The target is an anti-sigma factor from Actinomycetota, or possibly one domain of it. The site is mostly helical, with a charged stretch beside a hydrophobic patch, and extends onto neighbouring strands and loops.

Target sequence: MSIALHLPAKPEYAALARTLAATIAARCELSYDRVEDARLAIDEAFNQVVLNAPADAEIVCTFLEEVGALEFMVQSRTLLESGLPTNTFSWTVLSALADELRATNVDGILTVVARVQEQHNEAA

The binder is a nanobody (VHH), with this starting sequence: QVQLVESGGALVQPGGSLRLSCAASGFTFRVLSTRWYRQAPGKEREWVAGIKERTGSPSYEDSVKGRFTISRDDARNTVYLQMNSLKPEDTAVYYCAKLVRLSDGRLATYWGQGTQVTVSS

Co-folded model of the target and the binder:
Amino acid sequence: MSIALHLPAKPEYAALARTLAATIAARCELSYDRVEDARLAIDEAFNQVVLNAPADAEIVCTFLEEVGALEFMVQSRTLLESGLPTNTFSWTVLSALADELRATNVDGILTVVARVQEQHNEAA
Amino acid sequence: QVQLVESGGALVQPGGSLRLSCAASGFTFRVLSTRWYRQAPGKEREWVAGIKERTGSPSYEDSVKGRFTISRDDARNTVYLQMNSLKPEDTAVYYCAKLVRLSDGRLATYWGQGTQVTVSS
């Protein structure tokens, strides 16, 4: 089951993405800490996508619900010529919050995908 | 009160080893990651290594891969940086930083005071 939220690519709409992410993460049976991690992760992803979007762009946030996990995708047209830089504080924050994270730029469309899960099955 | 204290910096010959420690106390906030940075004279502070607190997963800057190892001891609330095969270009003040989520949900970084590492022939 997936849910999609379509917004103007403007910073003031990040709050809607955060609120929906927290609600859906709770439905995925994530603990309080992981719901907060998901909320912060989508906030950071949304802001990075918006920062690099043309003024008239639309941003699409897609949420895939699973028991014990939430995957989200934040997507928009982008002014970037390549992928999202990974040597930034923003990427550090996303990487600390998400269990899986990737960003792609295909045909001028920037997509950030992150997965937040309750259980981490890998030994560190 | 919150404290983040580095130790283990010293003068060492090229090829030598050091272990830095980052001891934390008084943290009531959820720590998301612990990272080591360094700053050489006249240069900007640069990231060296990090560990995700949730998973223990380490990451390293390219120039230190294979020589440095980040680890943690949860019982002592301490994160370590084991530095092997030290080179003169590793000379710097090394800083420990913790990225945390505050009780109001904001993110913040806490820094230690730094510990001097000098690699000299």
């Amino acid at each position: 089951m997936s849910i999609a939220l379509h917004l103007p690519a403007k910073p003031e709409y990040a709050a809607l993405a955060r609120t929906l992410a927290a609600t859906i993460a709770a439905r995925c049976e994530l603990s309080y800490d992981r719901v907060e991690d998901a909320r912060l992760a989508i906030d950071e992803a949304f802001n990075q996508v918006v920062l690099n979007a043309p003024a008239d762009a639309e941003i699409v946030c897609t949420f895939l619900e699973e028991v014990g996990a939430l995957e989200f995708m934040v997507q928009s047209r982008t002014l970037l010529e390549s992928g999202l830089p990974t040597n930034t504080f923003s990427w550090t924050v996303l990487s600390a919050l998400a269990d899986e994270l990737r960003a792609t730029n295909v045909d001028g469309i920037l997509t950030v995908v992150a997965r937040v899960q309750e259980q981490h099955n890998e030994a560190a | 009160q919150v404290q983040l204290v580095e130790s283990g910096g010293a003068l060492v010959q090229p090829g030598g080893s050091l272990r830095l420690s980052c001891a934390a106390s008084g943290f009531t906030f959820r720590v998301l990651s612990t990272r080591w940075y360094r700053q050489a004279p006249g240069k900007e502070r640069e990231w060296v290594a990090g560990i995700k607190e949730r998973t223990g997963s380490p990451s390293y800057e390219d120039s230190v891969k294979g020589r440095f190892t980040i680890s943690r001891d949860d019982a002592r609330n301490t994160v370590y940086l084991q530095m092997n095969s030290l080179k003169p270009e590793d000379t710097a003040v090394y800083y420990c930083a913790k990225l945390v989520r505050l009780s109001d949900g904001r993110l913040a970084t806490y820094w230690g005071q730094g510990t001097q590492v000098t690699v000299s022939s």

Residues are numbered sequentially along each chain, not by an antibody scheme. All structures and effects on binding are computed rather than measured, so they may be mistaken.

At the start, CDR1 places R30 against target D33 and D37, L32 on target L97, and R35 on target T92. In CDR2, K52 and R54 hydrogen bond to the target's backbone, and T55 rests on target H120. In CDR3, R101 pairs with target D33 and D37, while L99 and L107 cover the patch around target V93. Each round edits the current lead, the best design so far.

The first round tries R54E in CDR2, which is expected to reduce affinity. The arginine forms a salt bridge with target D99 and hydrogen bonds to the backbone of target Q117 and E118, while lying against target R34 despite their shared charge. With glutamate, the binder cannot be placed reliably. An acid might seem a better neighbour for target R34, but it cannot donate those hydrogen bonds and probably repels target D99.

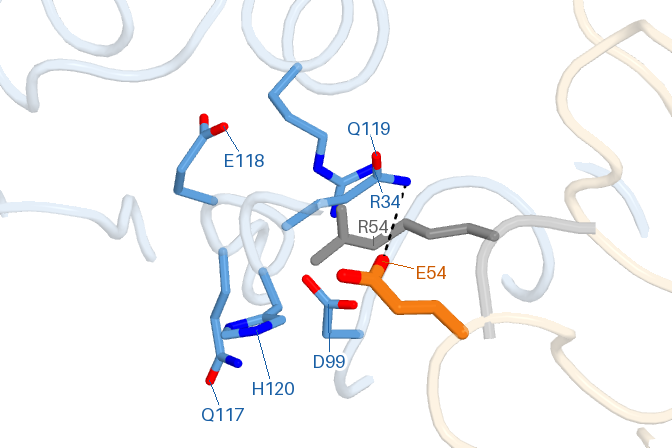
Binder edit R54E, with the old side chain in gray, the new one in orange, and target residues including R34, D99, Q117 and E118 in blue. Throughout, dashed lines are the polar contacts of just the one model drawn; the text counts only contacts that most of the models share.

R30N, in CDR1, is predicted to be harmful. Binder R30 leans on target D33 and makes a salt bridge with target D37, although it also sits near the positive target R34. The asparagine variant has no dependable binding geometry. A short, neutral amide presumably cannot replace a long cation on this acidic part of the helix.

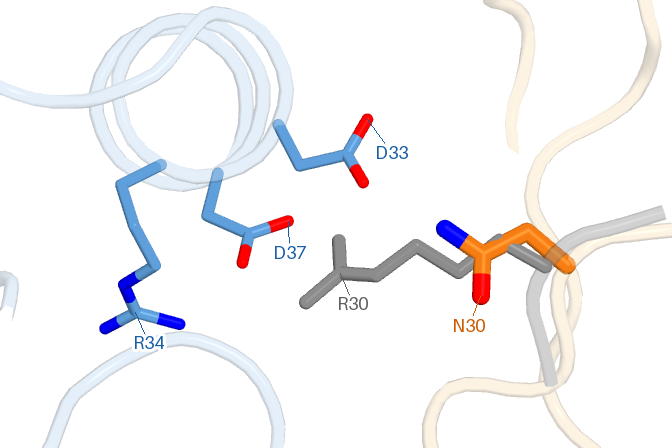
Binder edit R30N beside target D33, R34 and D37.

Next comes K52R in CDR2, and affinity is expected to fall. The lysine donates a hydrogen bond to the backbone of target S95, whereas the arginine leaves the modelled complex uncertain. Since the charge is unchanged, the likely difficulty is shape: a broad guanidinium group may not fit where a compact amine does.

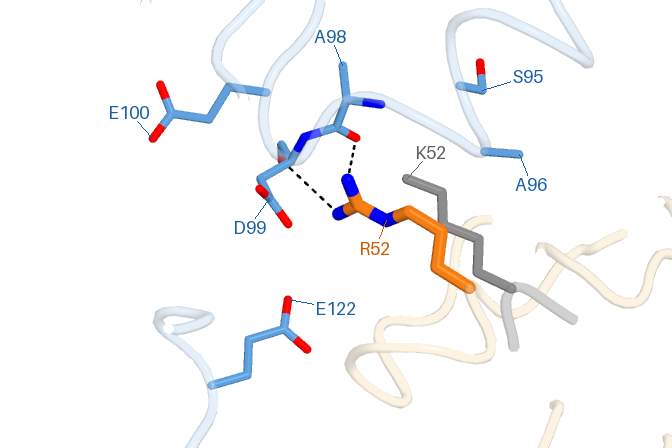
Binder edit K52R with target S95, A96, A98 and D99.

E53D, also in CDR2, is predicted to be harmless, though it brings no gain. Neither acid keeps a lasting contact with the target, so shortening the side chain by one carbon plausibly matters little. The edit is not kept.

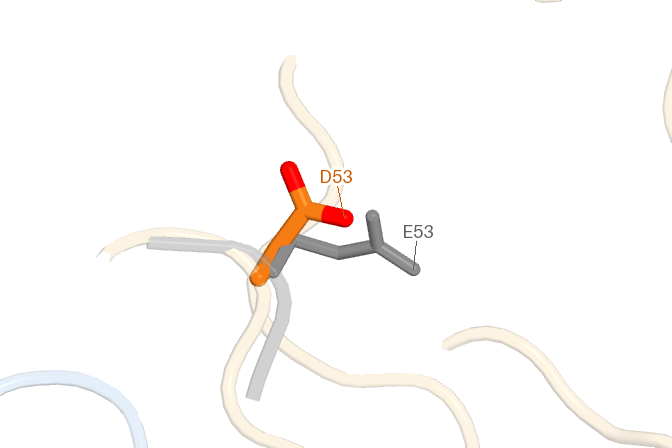
Binder edit E53D, with no target residue near enough to be drawn.

With R30S, the prediction is for reduced affinity. Serine has neither the charge to pair with target D37 nor the arginine's length to lie along target D33, and the variant finds no convincing placement. As with asparagine, any relief from removing a positive charge near target R34 appears too small to compensate.

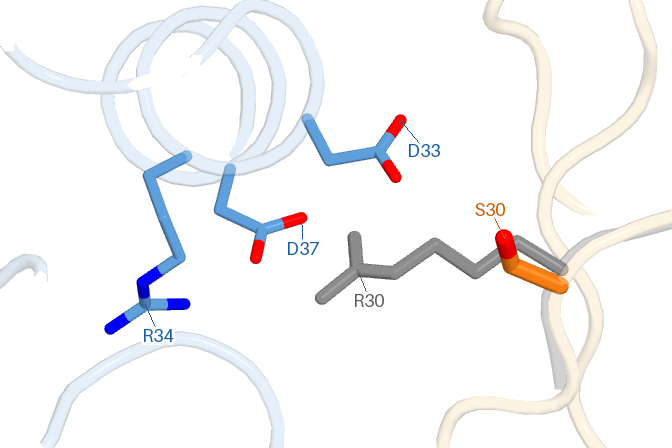
Binder edit R30S, laid onto the earlier design's pose, with target D33, R34 and D37.

The CDR2 edit T55F is expected to leave affinity about where it is. Threonine and phenylalanine both rest against H120, in a loop of the target. The larger ring picks up no other steady partner, which may be why it adds nothing, and the current lead keeps threonine.

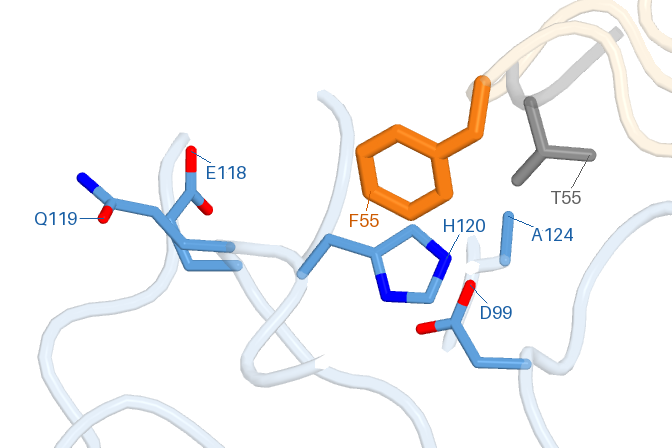
Binder edit T55F near target E118, Q119 and H120.

In CDR1, S33Y is predicted to harm binding. The serine only grazes target A96, and with tyrosine there is no trustworthy model of the complex. A residue with little contact can still have little room around it, and the ring may crowd the target helix.

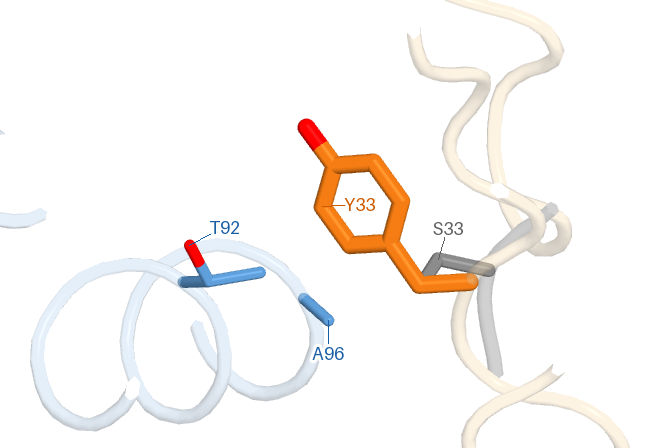
Binder edit S33Y with target T92 and A96.

R30H is expected to lower affinity. The arginine's contacts with target D33 and D37 give way to an uncertain binding arrangement. Histidine is shorter and mostly uncharged at neutral pH, so this result, like those for asparagine and serine, suggests that the position needs reach and positive charge.

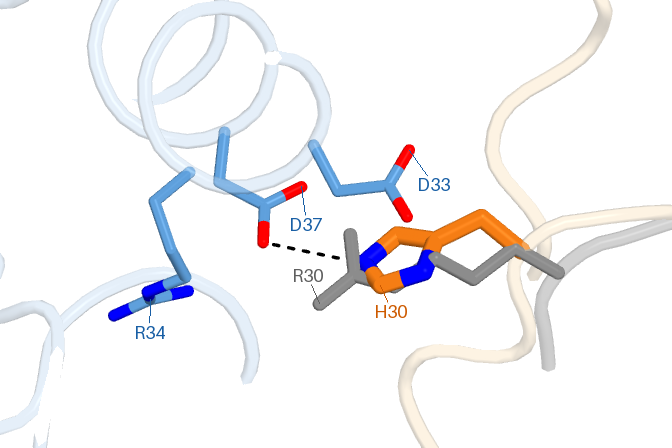
Binder edit R30H alongside target D33, R34 and D37.

L107I, in CDR3, is expected to enhance affinity, and the variant replaces the starting design as the current lead. Both isomers pack against target V93, so the contacts alone do not explain the gain. Isoleucine branches closer to the backbone, which might fit the hydrophobic patch better or steady the loop.

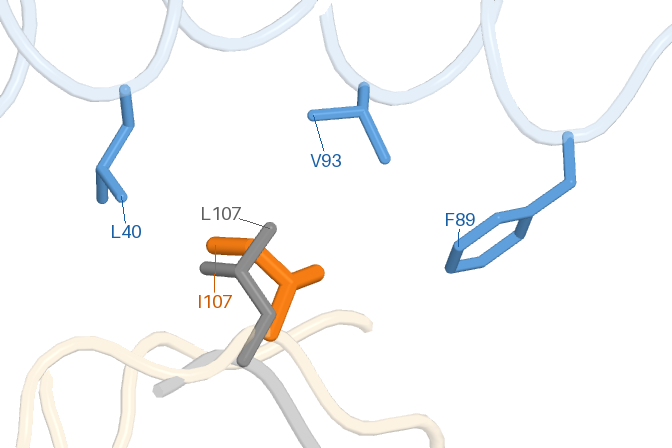
Binder edit L107I with target L40, F89 and V93.

The next round makes G105D in CDR3, which is predicted to be helpful. Glycine hardly reaches target L40, whereas aspartate packs against it and forms a salt bridge with target R39. The new carboxylate also lies near the negative target E36, but the added interactions seem to outweigh that repulsion. The edit joins L107I in the current lead.

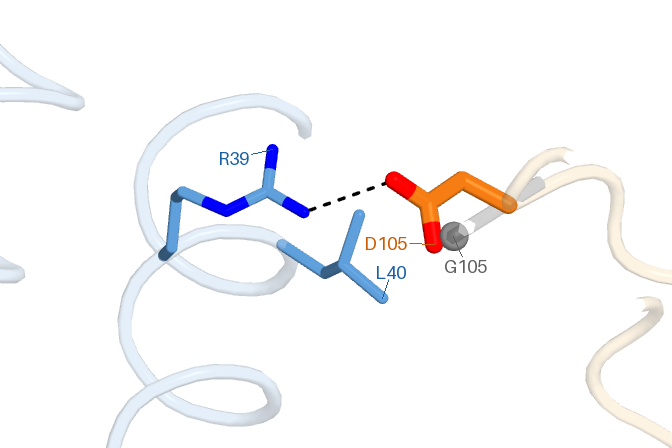
Binder edit G105D beside target R39 and L40.

For R101K, in the same loop, the expectation is enhanced affinity. The arginine forms salt bridges with target D33 and D37 and touches target L40; in this round the lysine keeps only the contact with target L40. These changes do not account for the improvement, although a slimmer side chain may be easier to accommodate. The current lead now carries L107I+G105D+R101K.

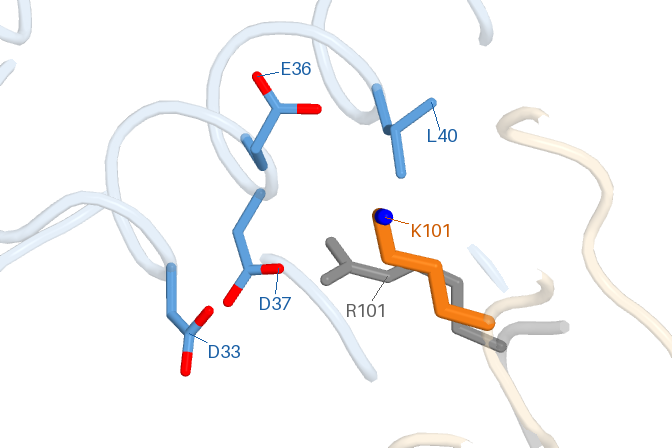
Binder edit R101K among target D33, E36, D37 and L40.

D105Y is predicted to be harmful. The tyrosine lies against target E36, giving up the aspartate's salt bridge with target R39 and its packing against target L40. Binder K101 gains a salt bridge with target D37, but apparently neither this nor the removal of the repulsion from target E36 makes up the loss.

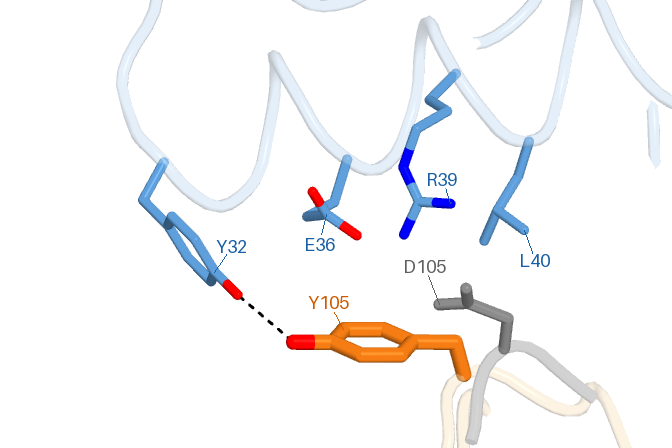
Binder edit D105Y with target Y32, E36, R39 and L40.

At the same position, D105S is expected to reduce affinity. Serine only brushes target E36, R39 and L40, and the salt bridge is gone. Elsewhere, binder R30 loses its contact with target D33 and comes near the like-charged target R34. Since a small replacement also falls short, bulk alone is unlikely to explain the tyrosine result; the missing charge is common to both.

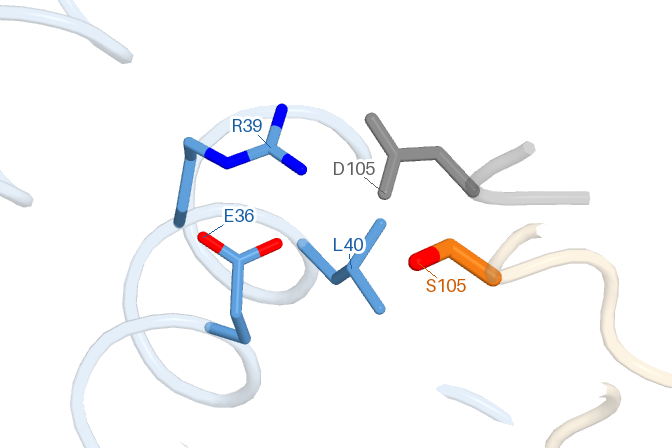
Binder edit D105S near target E36, R39 and L40.

Back in CDR2, R54D is predicted to reduce affinity sharply. In the current lead, the arginine pairs with target D99, packs against target R34 and H120, and hydrogen bonds to target H120 and the backbone of target Q117 and E118. No reliable bound arrangement emerges with aspartate. Like glutamate, it probably brings negative charge toward target D99 while removing the donors that hold this network together.

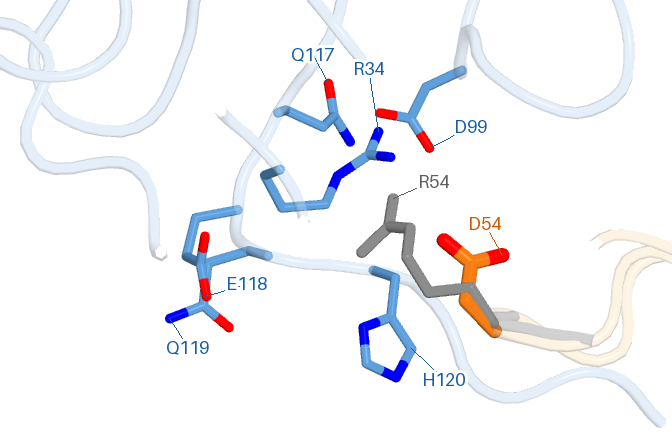
Binder edit R54D, laid onto the earlier design's pose, with target R34, D99, Q117, E118 and H120.

G56W makes no appreciable difference to predicted affinity. This CDR2 glycine has only a glancing contact with A123, near the end of the target chain, and tryptophan finds no consistent partner. The ring probably stays outside the interface, and the edit is not carried forward.

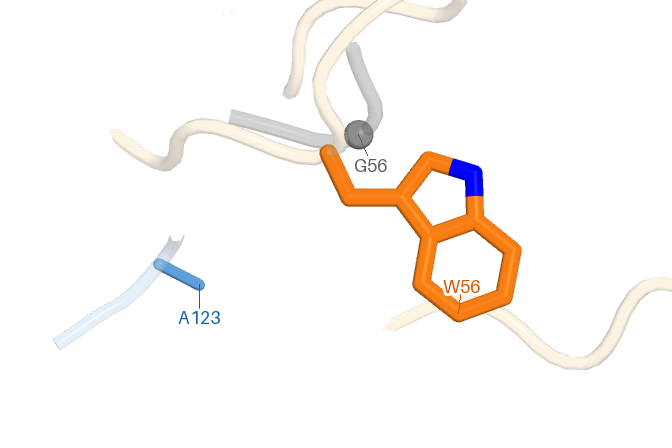
Binder edit G56W with target A123.

In CDR3, D105H is expected to weaken binding. Like tyrosine, histidine settles against target E36 and loses the aspartate's interactions with target R39 and L40. Binder K101 gains a salt bridge with target D37, while binder R30 leaves target D33 and approaches target R34. Taken together, the variants at this position suggest that pairing an acid with target R39 is worth more than filling the space.

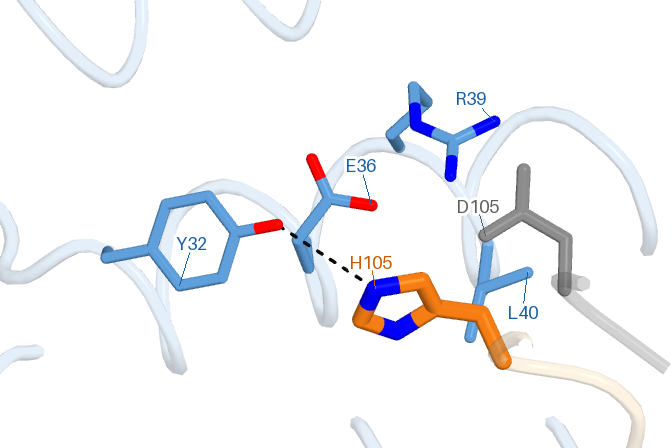
Binder edit D105H beside target Y32, E36, R39 and L40.

Further along CDR3, T109Q is predicted to be helpful and enters the current lead. Threonine skims target F89, and the longer glutamine lightly touches both target F89 and T92. Its reach may let it cover more of the edge of the hydrophobic patch, though such faint contacts offer only a tentative explanation.

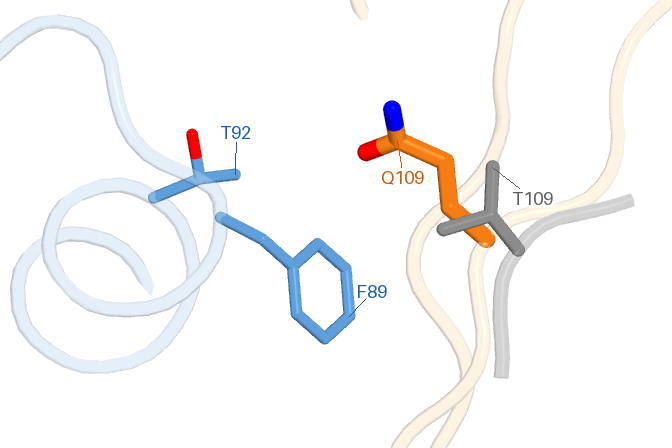
Binder edit T109Q with target F89 and T92.

R54L is expected to reduce affinity. Leucine still packs against target R34 and avoids the charge repulsion there, but it loses the salt bridge with target D99 and the hydrogen bond to the backbone of target E118. Neighbouring binder T55 also loses contact with target H120. Along with the acidic replacements, this points to the arginine's charged, hydrogen-bonding tip as the part that matters.

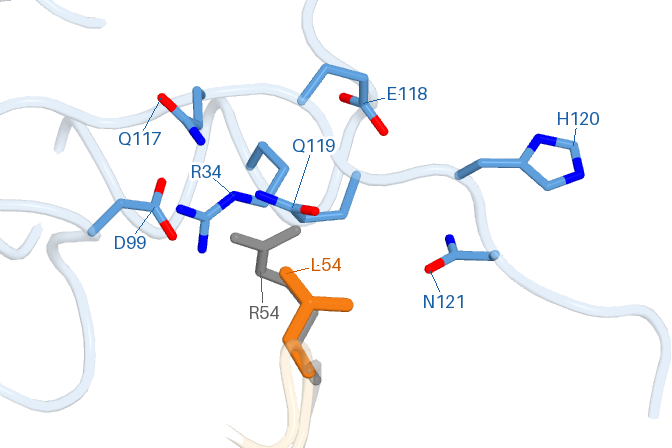
Binder edit R54L with target R34, D99, E118 and H120.

The best design overall is L107I+G105D+R101K+T109Q, with every retained edit in CDR3. It is predicted to bind far better than the starting design, and its interface is modelled with moderate confidence. In that model, binder K101 forms a salt bridge with target E36, which may ease the repulsion between that glutamate and binder D105, and binder I107 reaches target L97 as well as V93.

Final sequence: QVQLVESGGALVQPGGSLRLSCAASGFTFRVLSTRWYRQAPGKEREWVAGIKERTGSPSYEDSVKGRFTISRDDARNTVYLQMNSLKPEDTAVYYCAKLVKLSDDRIAQYWGQGTQVTVSS

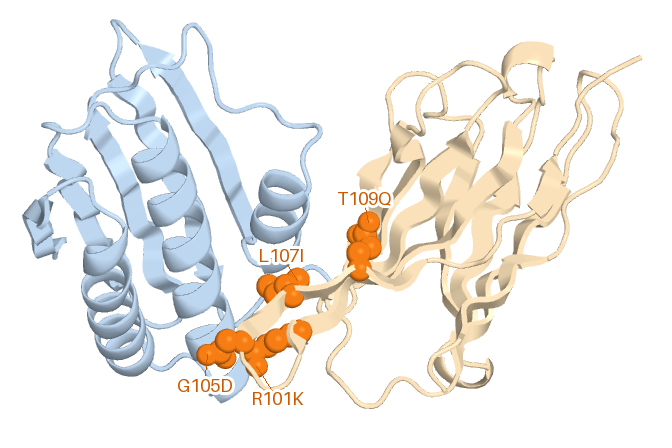
The whole final complex, with the target in pale blue, the binder in pale orange, and the side chains that differ from the start as orange spheres.

Against the target's charged helix, the predictions favor charges matched to their local partners: arginine at binder position 30 for target D37, lysine at binder position 101 for target E36 and L40, and aspartate at binder position 105 for target R39. On the hydrophobic patch formed by target F89, V93 and L97, they favor isoleucine over leucine at binder position 107, with glutamine at binder position 109 on the rim. Binder L32, R35 and L99 also cover this region, though no edit tests them. In CDR2, they favor K52 and R54 as hydrogen-bond donors to the target's backbone, with binder R54 also pairing with target D99.

On the binder, the predictions argue against shorter neutral residues at position 30, an acid or leucine at 54, loss of the acid at 105, and extra bulk at 33 or 52. Aromatic rings at binder positions 55 and 56 bring no expected benefit. They also favor keeping a residue that makes a useful salt bridge, as at binder positions 30, 54 and 105, even when a like charge on the target sits nearby.